Side-chain replacements in a minibinder against a Dinghuibacter PAS domain-containing protein

A helical phenylalanine, contacted by a cluster of aromatic binder side chains, was the most distinctive residue of the site on the target, a PAS domain-containing protein from Dinghuibacter. The site also took in neighboring loops and strands. All structures and binding effects described here were computed, and none was measured.

Target sequence: MPMYNTYSFTKSDFAAMLQHIVDLIPDWMFLYDPAEDLVVYHNCKHGWMFRAGAPPPGDVPIRLRELLEPIVVPQDWSILENNARELQQMSGSGVREVRFRLLAQDMIPRYRWCSFRQKVFWQDEGGGVKLILCISSEIRSTLADPLCYS

Starting binder sequence: MSREEELEEFLRFYRRMRREFLRDVSEEERKEARTYFDFLETVFDSGLSEEVVDAALREFREFKRRRRRRR

Predicted complex (target, then binder):
């Protein structure tokens, strides 16, 4: 029977293996408190979202509105406000996706499509949603025809 | 070995290692470690990333290979 419990070596190798797996994921992944509008943990891969400038520091907690309001196409902000309300009412194991546009000032078109895929991470004993796992991805398949997303 | 069988082997290994890791760390470190493990488990359970599953199986094969060499 194989022994996996060799703490001086195996514990360090296990942590390194998991970190390597996480590091291969290109998407921005974060834990979000929708009631307080706070990102409380993330993998610091939000840089692609800030095409025209340096991304904000990776320190947490930070209000998601503060990160996104400067870079979201203004007409799409209501999508994110509605999403925040809907997240507080999520239950079960479902995935909620929202799509919205990020400003891309030096490109044609002057925006990029972003997807948040969202799943309940933690609920309190009464079923109240406390944390959501969010995975943020760029949607690239429509550079020639952005209207296909709508 | 089928992909499904290998994934099951990986998940058994992961759960064992998680349990032992959390047992042996300080109380302060345990809270942080539990949050990290819960994050990974939520990603695995989401069904959102076959790339993560494939990457996990590649790392697990390499880990097993290293252990064979060290014995």
């Amino acid at each position: 029977m194989p022994m996996y419990n060799t703490y001086s070596f195996t514990k360090s190798d296990f942590a390194a293996m998991l970190q390597h797996i996480v590091d291969l994921i290109p998407d921005w992944m974060f834990l979000y408190d929708p009631a307080e509008d706070l990102v409380v943990y993330h993998n610091c891969k939000h840089g692609w979202m800030f095409r025209a400038g340096a991304p904000p520091p990776g320190d947490v907690p930070i209000r998601l509105r503060e990160l996104l309001e400067p870079i979201v196409v203004p007409q799409d902000w209501s999508i994110l406000e509605n999403n925040a309300r809907e997240l507080q009412q999520m239950s079960g194991s479902g995935v909620r996706e929202v799509r919205f546009r990020l400003l891309a000032q030096d490109m044609i078109p002057r925006y990029r499509w972003c997807s948040f895929r969202q799943k309940v991470f933690w609920q309190d004993e009464g079923g109240g949603v406390k944390l959501i796992l969010c995975i943020s991805s760029e949607i690239r398949s429509t550079l020639a025809d952005p209207l296909c997303y709508s | 070995m089928s992909r499904e069988e290998e994934l099951e082997e990986f998940l058994r290994f992961y759960r064992r290692m998680r349990r032992e890791f959390l047992r042996d760390v300080s109380e302060e470190e345990r809270k942080e470690a539990r949050t990290y493990f819960d994050f990974l488990e939520t990603v695995f359970d989401s069904g959102l990333s076959e790339e993560v599953v494939d990457a996990a199986l590649r790392e697990f094969r390499e880990f097993k290979r290293r252990r064979r060499r060290r014995r």

The binder had 71 residues in three helices. Each variant was made from the incumbent, the best design up to that point, and compared with it. Replacements always refer to binder residues.

Y14Q replaced a helix 1 tyrosine that lay against target F14 and L18. The variant was inferior by the score and could not be placed on the target with confidence. Glutamine probably covered these nonpolar helical residues less well than an aromatic ring.

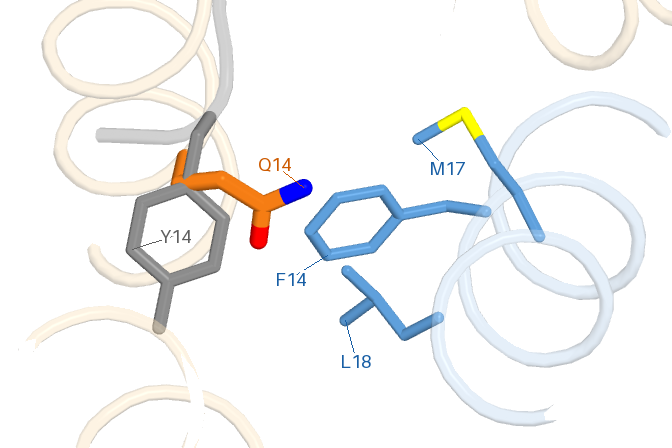
Y14Q overlaid on the earlier pose, with the old side chain gray, the new one orange and target F14, M17 and L18 blue. Here and below, any dashes link polar atoms that lie close in one sampled model; the text follows the consensus of the predictions, so the two can differ.

L48A shortened a leucine in the loop between helices 2 and 3, where it touched target V95, R117 and I135. This was predicted to diminish binding. No reliable binding geometry emerged, and alanine was probably too short to fill the space among those residues.

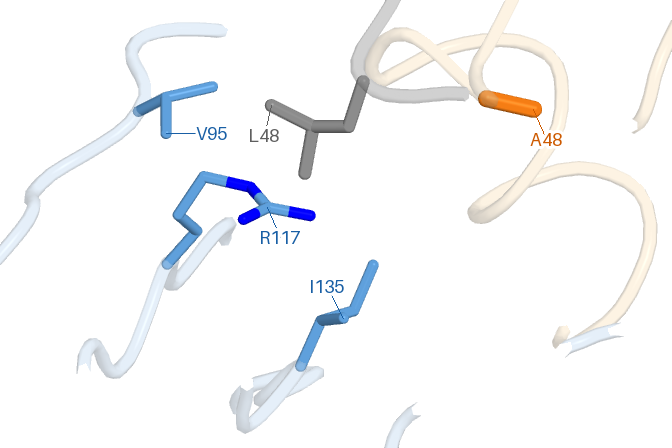
L48A overlaid on the earlier pose, beside target V95, R117 and I135.

In helix 2, F39H altered a ring that rested on target strand residues M29, L31, Y41 and L133. The replacement was predicted to impair binding and left the binder's placement uncertain. The more polar histidine likely suited this hydrophobic patch poorly.

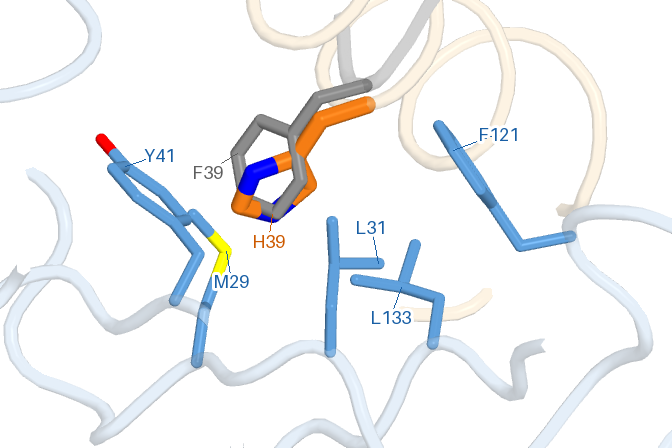
F39H with target M29, L31, Y41, F121 and L133.

D24Y changed a helix 1 aspartate that contacted target loop residue Y7. By the score, the variant was inferior. Its contacts could not be established, but losing a negative charge near target K11 was a possible cause.

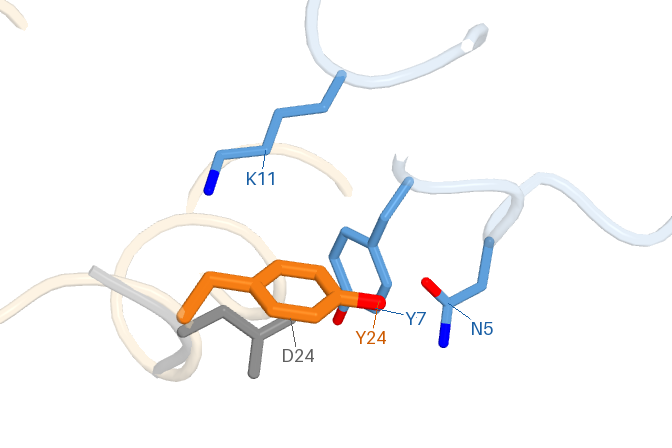
D24Y overlaid on the earlier pose, near target N5, Y7 and K11.

F37W and F39R were made together in helix 2, where F37 touched target F14 and L18 and F39 met the strand patch around target M29. The pair was predicted to diminish binding, and no dependable complex resulted. Burying arginine's charge or accommodating the larger tryptophan could each have been costly.

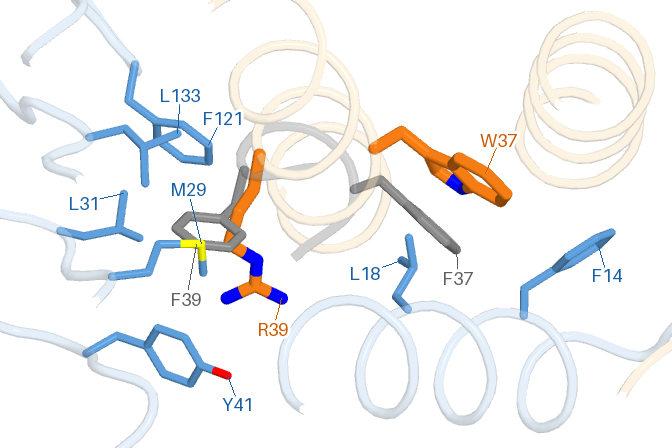
F37W and F39R among target F14, L18, M29, L31, Y41 and L133.

F10H replaced a helix 1 phenylalanine that only grazed target M17. The variant was inferior by the score, with no well-defined position on the target. So slight a contact did not explain the result, although the ring may have supported the binder's own fold.

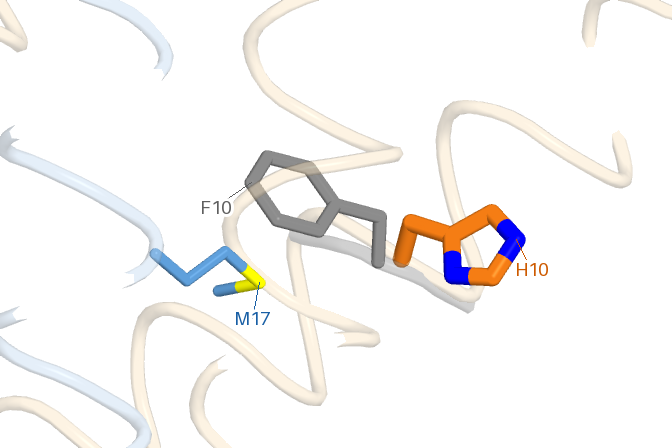
F10H overlaid on the earlier pose, next to target M17.

In helix 3, V52D exchanged a valine lying against target I25 for aspartate. It was predicted to impair binding. The new contacts were unresolved, but a carboxylate would be expected to fit badly beside isoleucine and near the acidic target D27.

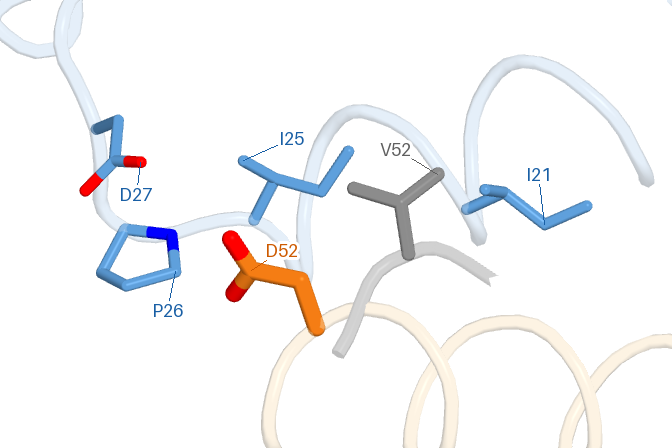
V52D with target I21, I25, P26 and D27.

R23Q was combined with D24Y in helix 1. Binder R23 had no consistent target contact, while D24 touched target Y7. The combination was inferior by the score and gave no trustworthy arrangement of the two chains. Since D24Y had also been unfavorable alone, it may have been enough to cause the decline.

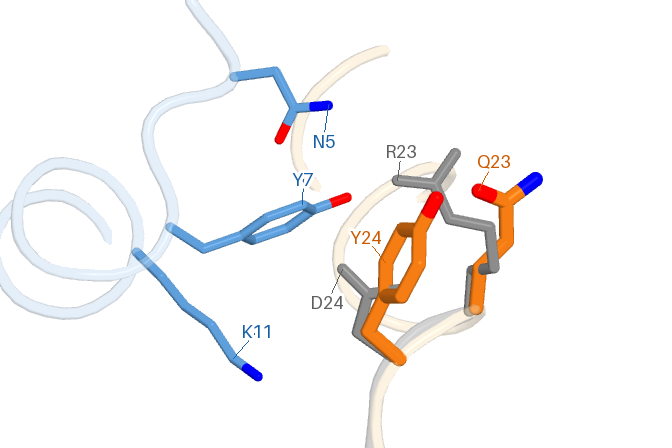
R23Q and D24Y overlaid on the earlier pose, near target N5, Y7 and K11.

A56E and R58Y changed helix 3 residues that lightly brushed target I21 and L24, respectively. Together they were predicted to diminish binding, and the modelled placement was unreliable. Glutamate may have pushed charge and bulk against a nonpolar surface, but its effect was not separated from that of the tyrosine.

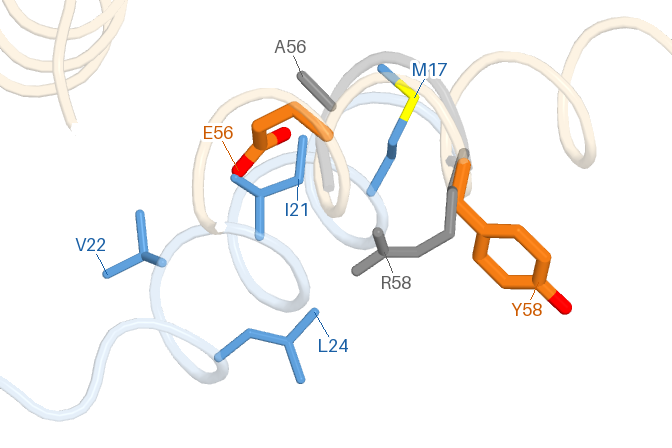
A56E and R58Y overlaid on the earlier pose, with target M17, I21, V22 and L24.

E20D and E59D each shortened an acidic side chain. Binder E20 in helix 1 had no stable target partner, whereas E59 in helix 3 touched target M17, H20 and I21 and hydrogen-bonded to H20. The variant was inferior by the score, and its contacts were uncertain. Aspartate at position 59 may have fallen short of the histidine, though E20D could also have contributed.

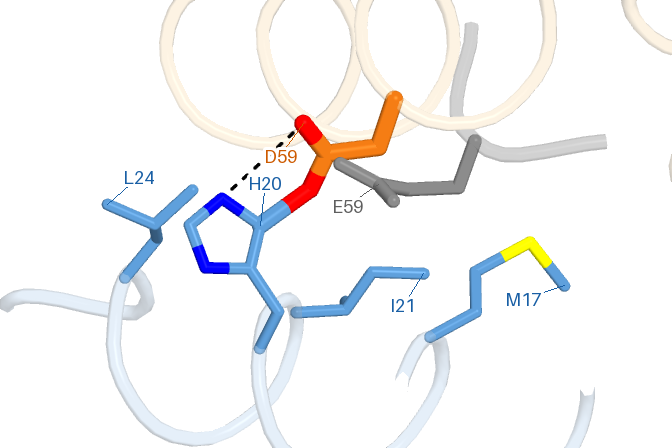
E59D with target M17, H20, I21 and L24.

V43L lengthened a helix 2 side chain that contacted target L133. This was predicted to boost binding, and the variant became the incumbent. Leucine kept that contact and also reached target M29 and I135, suggesting that it filled hydrophobic space over the strands that valine had left open.

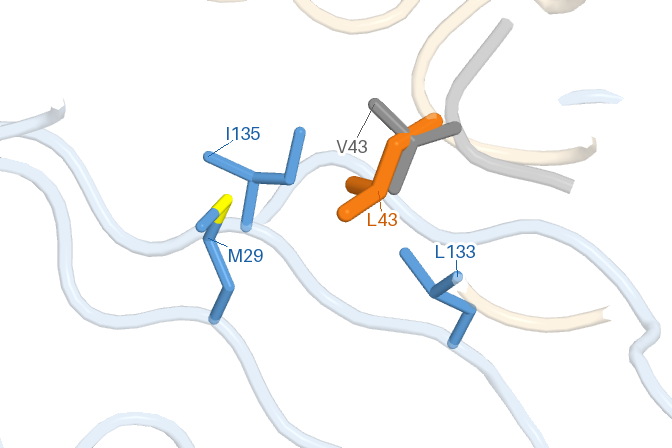
V43L with target M29, L133 and I135.

D24W and A55M were introduced into the V43L incumbent. There, binder D24 touched target Y7 and formed a salt bridge with target K11, while A55 in helix 3 lay against target L24. The variant was far inferior by the score and could not be positioned reliably. Tryptophan could not have kept the salt bridge, a plausible cause, but the methionine's share was unknown.

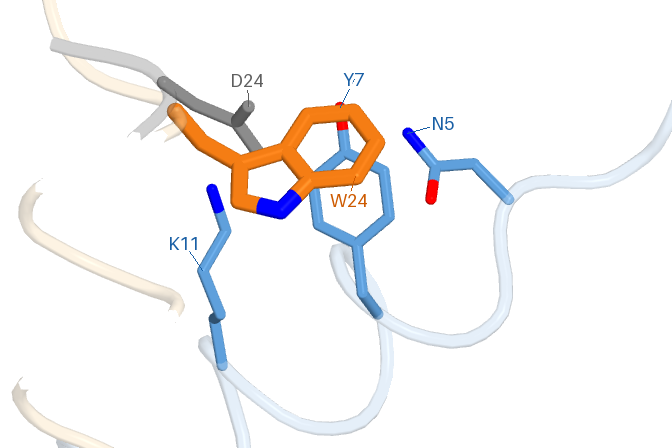
D24W overlaid on the earlier pose, near target N5, Y7 and K11.

R18A truncated a helix 1 arginine that had only marginal contact with target F14. The replacement was predicted to impair binding severely, and no credible binding mode was found. The arginine's interface contacts did not account for so large an effect.

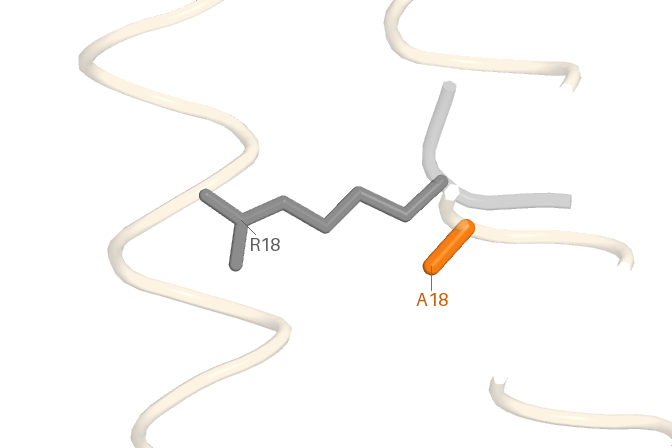
R18A, with no target residue close enough to be drawn.

F44H replaced a helix 2 phenylalanine that sat against target L18 and I21. By the score, this variant was far inferior to the incumbent. Its placement was doubtful, but the result suggested that a smaller, polar ring was a poor partner for these aliphatic side chains.

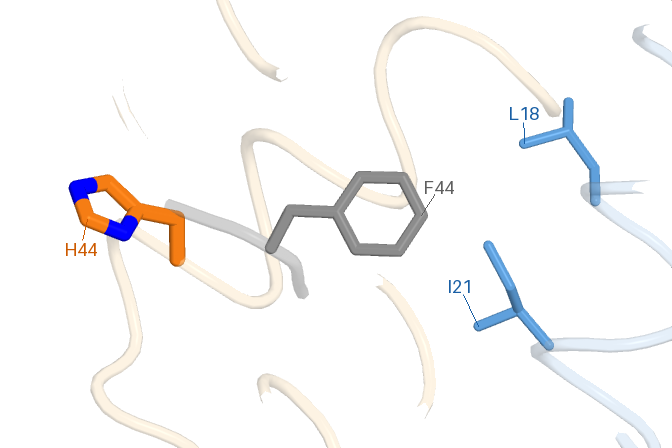
F44H overlaid on the earlier pose, beside target L18 and I21.

F39W and F44I were made together. In the incumbent, F39 contacted target M29, F30, L31, Y41, F121 and L133, and F44 met target L18 and I21. The pair was predicted to diminish binding. Binder W39 reached target V22 but lost F30, Y41 and L133, while I44 made no persistent target contact. Binder M17 also parted from target T10. Isoleucine was probably too short and tryptophan possibly too bulky, although neither was tested alone.

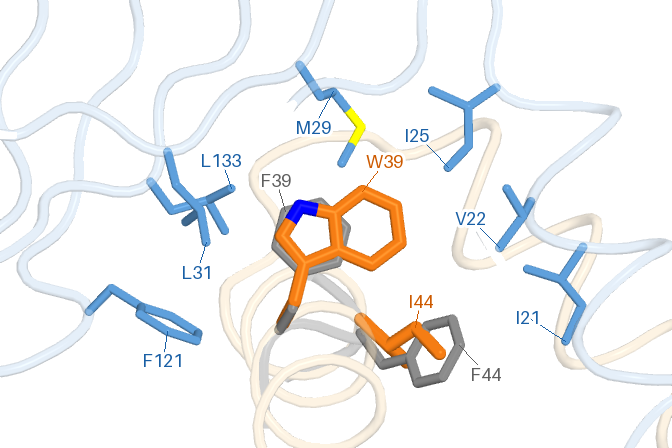
F39W and F44I among target I21, V22, M29, L31, F121 and L133.

F39M was paired with F63L, changing both the ring on the strand patch and a helix 3 ring that touched target D13 and M17. The variant was superior by the score, and both replacements were carried forward with V43L. Binder M39 kept the earlier contacts except target F30, while L63 kept target D13 and traded target M17 for F9. Elsewhere, binder F13 gained contact with target F9 as binder R70 lost it, and binder L48 reached target Q118 and L133. Flexible, nonpolar methionine may have suited the patch better than histidine, arginine or tryptophan, but the gain could not be assigned to either replacement.

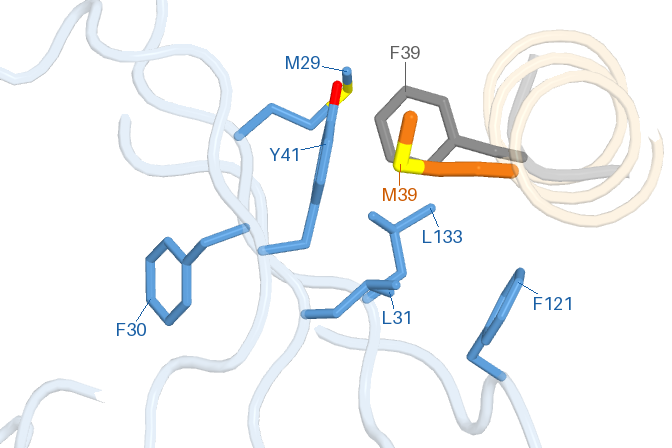
F39M with target M29, F30, L31, Y41, F121 and L133.

D24Y was then made in the new incumbent, where the aspartate formed a salt bridge with target K11. It was predicted to diminish binding sharply. Tyrosine only skimmed the lysine. Binder M17 lost its contact with target K11, binder K64 left target F9, and a backbone hydrogen bond between binder R67 and target S8 disappeared, although binder T42 gained contact with target F121. The charge pair had probably helped to hold the target's N-terminal region against the binder.

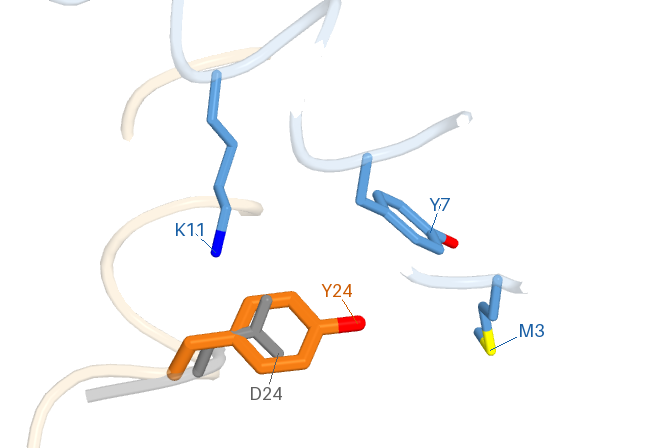
D24Y with target M3, Y7 and K11.

A55I enlarged a helix 3 alanine that, in this incumbent, made only glancing contact with target I21. The replacement was predicted to improve binding and was retained. Isoleucine lay against target I21 and L24, probably filling a nonpolar gap between the helices. Binder E51 and A56 gained contacts with target P26 and I21, respectively. Binder R67 came to rest on target S8 but lost backbone hydrogen bonding there, and binder K64 lost contact with target F9.

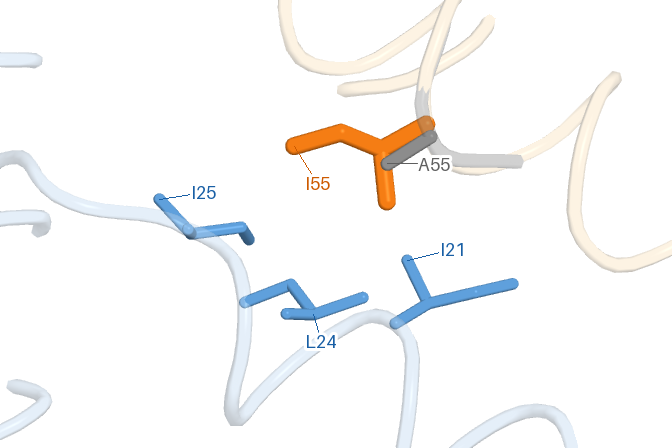
A55I with target I21, L24 and I25.

The best design overall carried F39M, V43L, A55I and F63L. It was far superior to the starting design by the score, and its interface was predicted with confidence.

Final binder sequence: MSREEELEEFLRFYRRMRREFLRDVSEEERKEARTYFDMLETLFDSGLSEEVVDIALREFRELKRRRRRRR

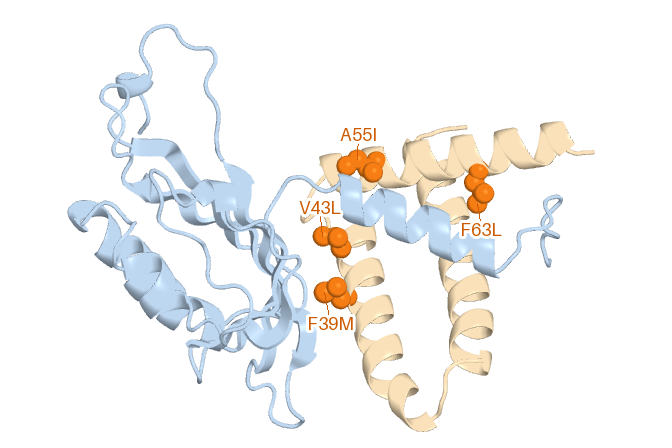
The whole final complex, with the target pale blue, the binder pale orange and the side chains that differ from the start as orange spheres.

Overall, the predictions favored close nonpolar coverage of two target surfaces. On the helix bearing target F14, M17, L18, I21, L24 and the adjoining I25, they favored keeping binder F10, Y14 and F44 as aromatic side chains, with valine at 52 and isoleucine at 55. Binder F13 and F37 also lined this face. Over target strand residues M29, L31, Y41, L133 and I135, the preferred side chains were leucines at binder 43 and 48 and methionine at 39, the last supported only in combination with leucine at 63.

At the edges, the predictions favored keeping binder D24 opposite target K11, E59 within reach of target H20 (on evidence from a paired replacement), and R18, whose role remained unexplained. They disfavored polar or charged groups on the hydrophobic surfaces, shortening of binder L48, and aromatic rings in place of the aspartate at binder 24.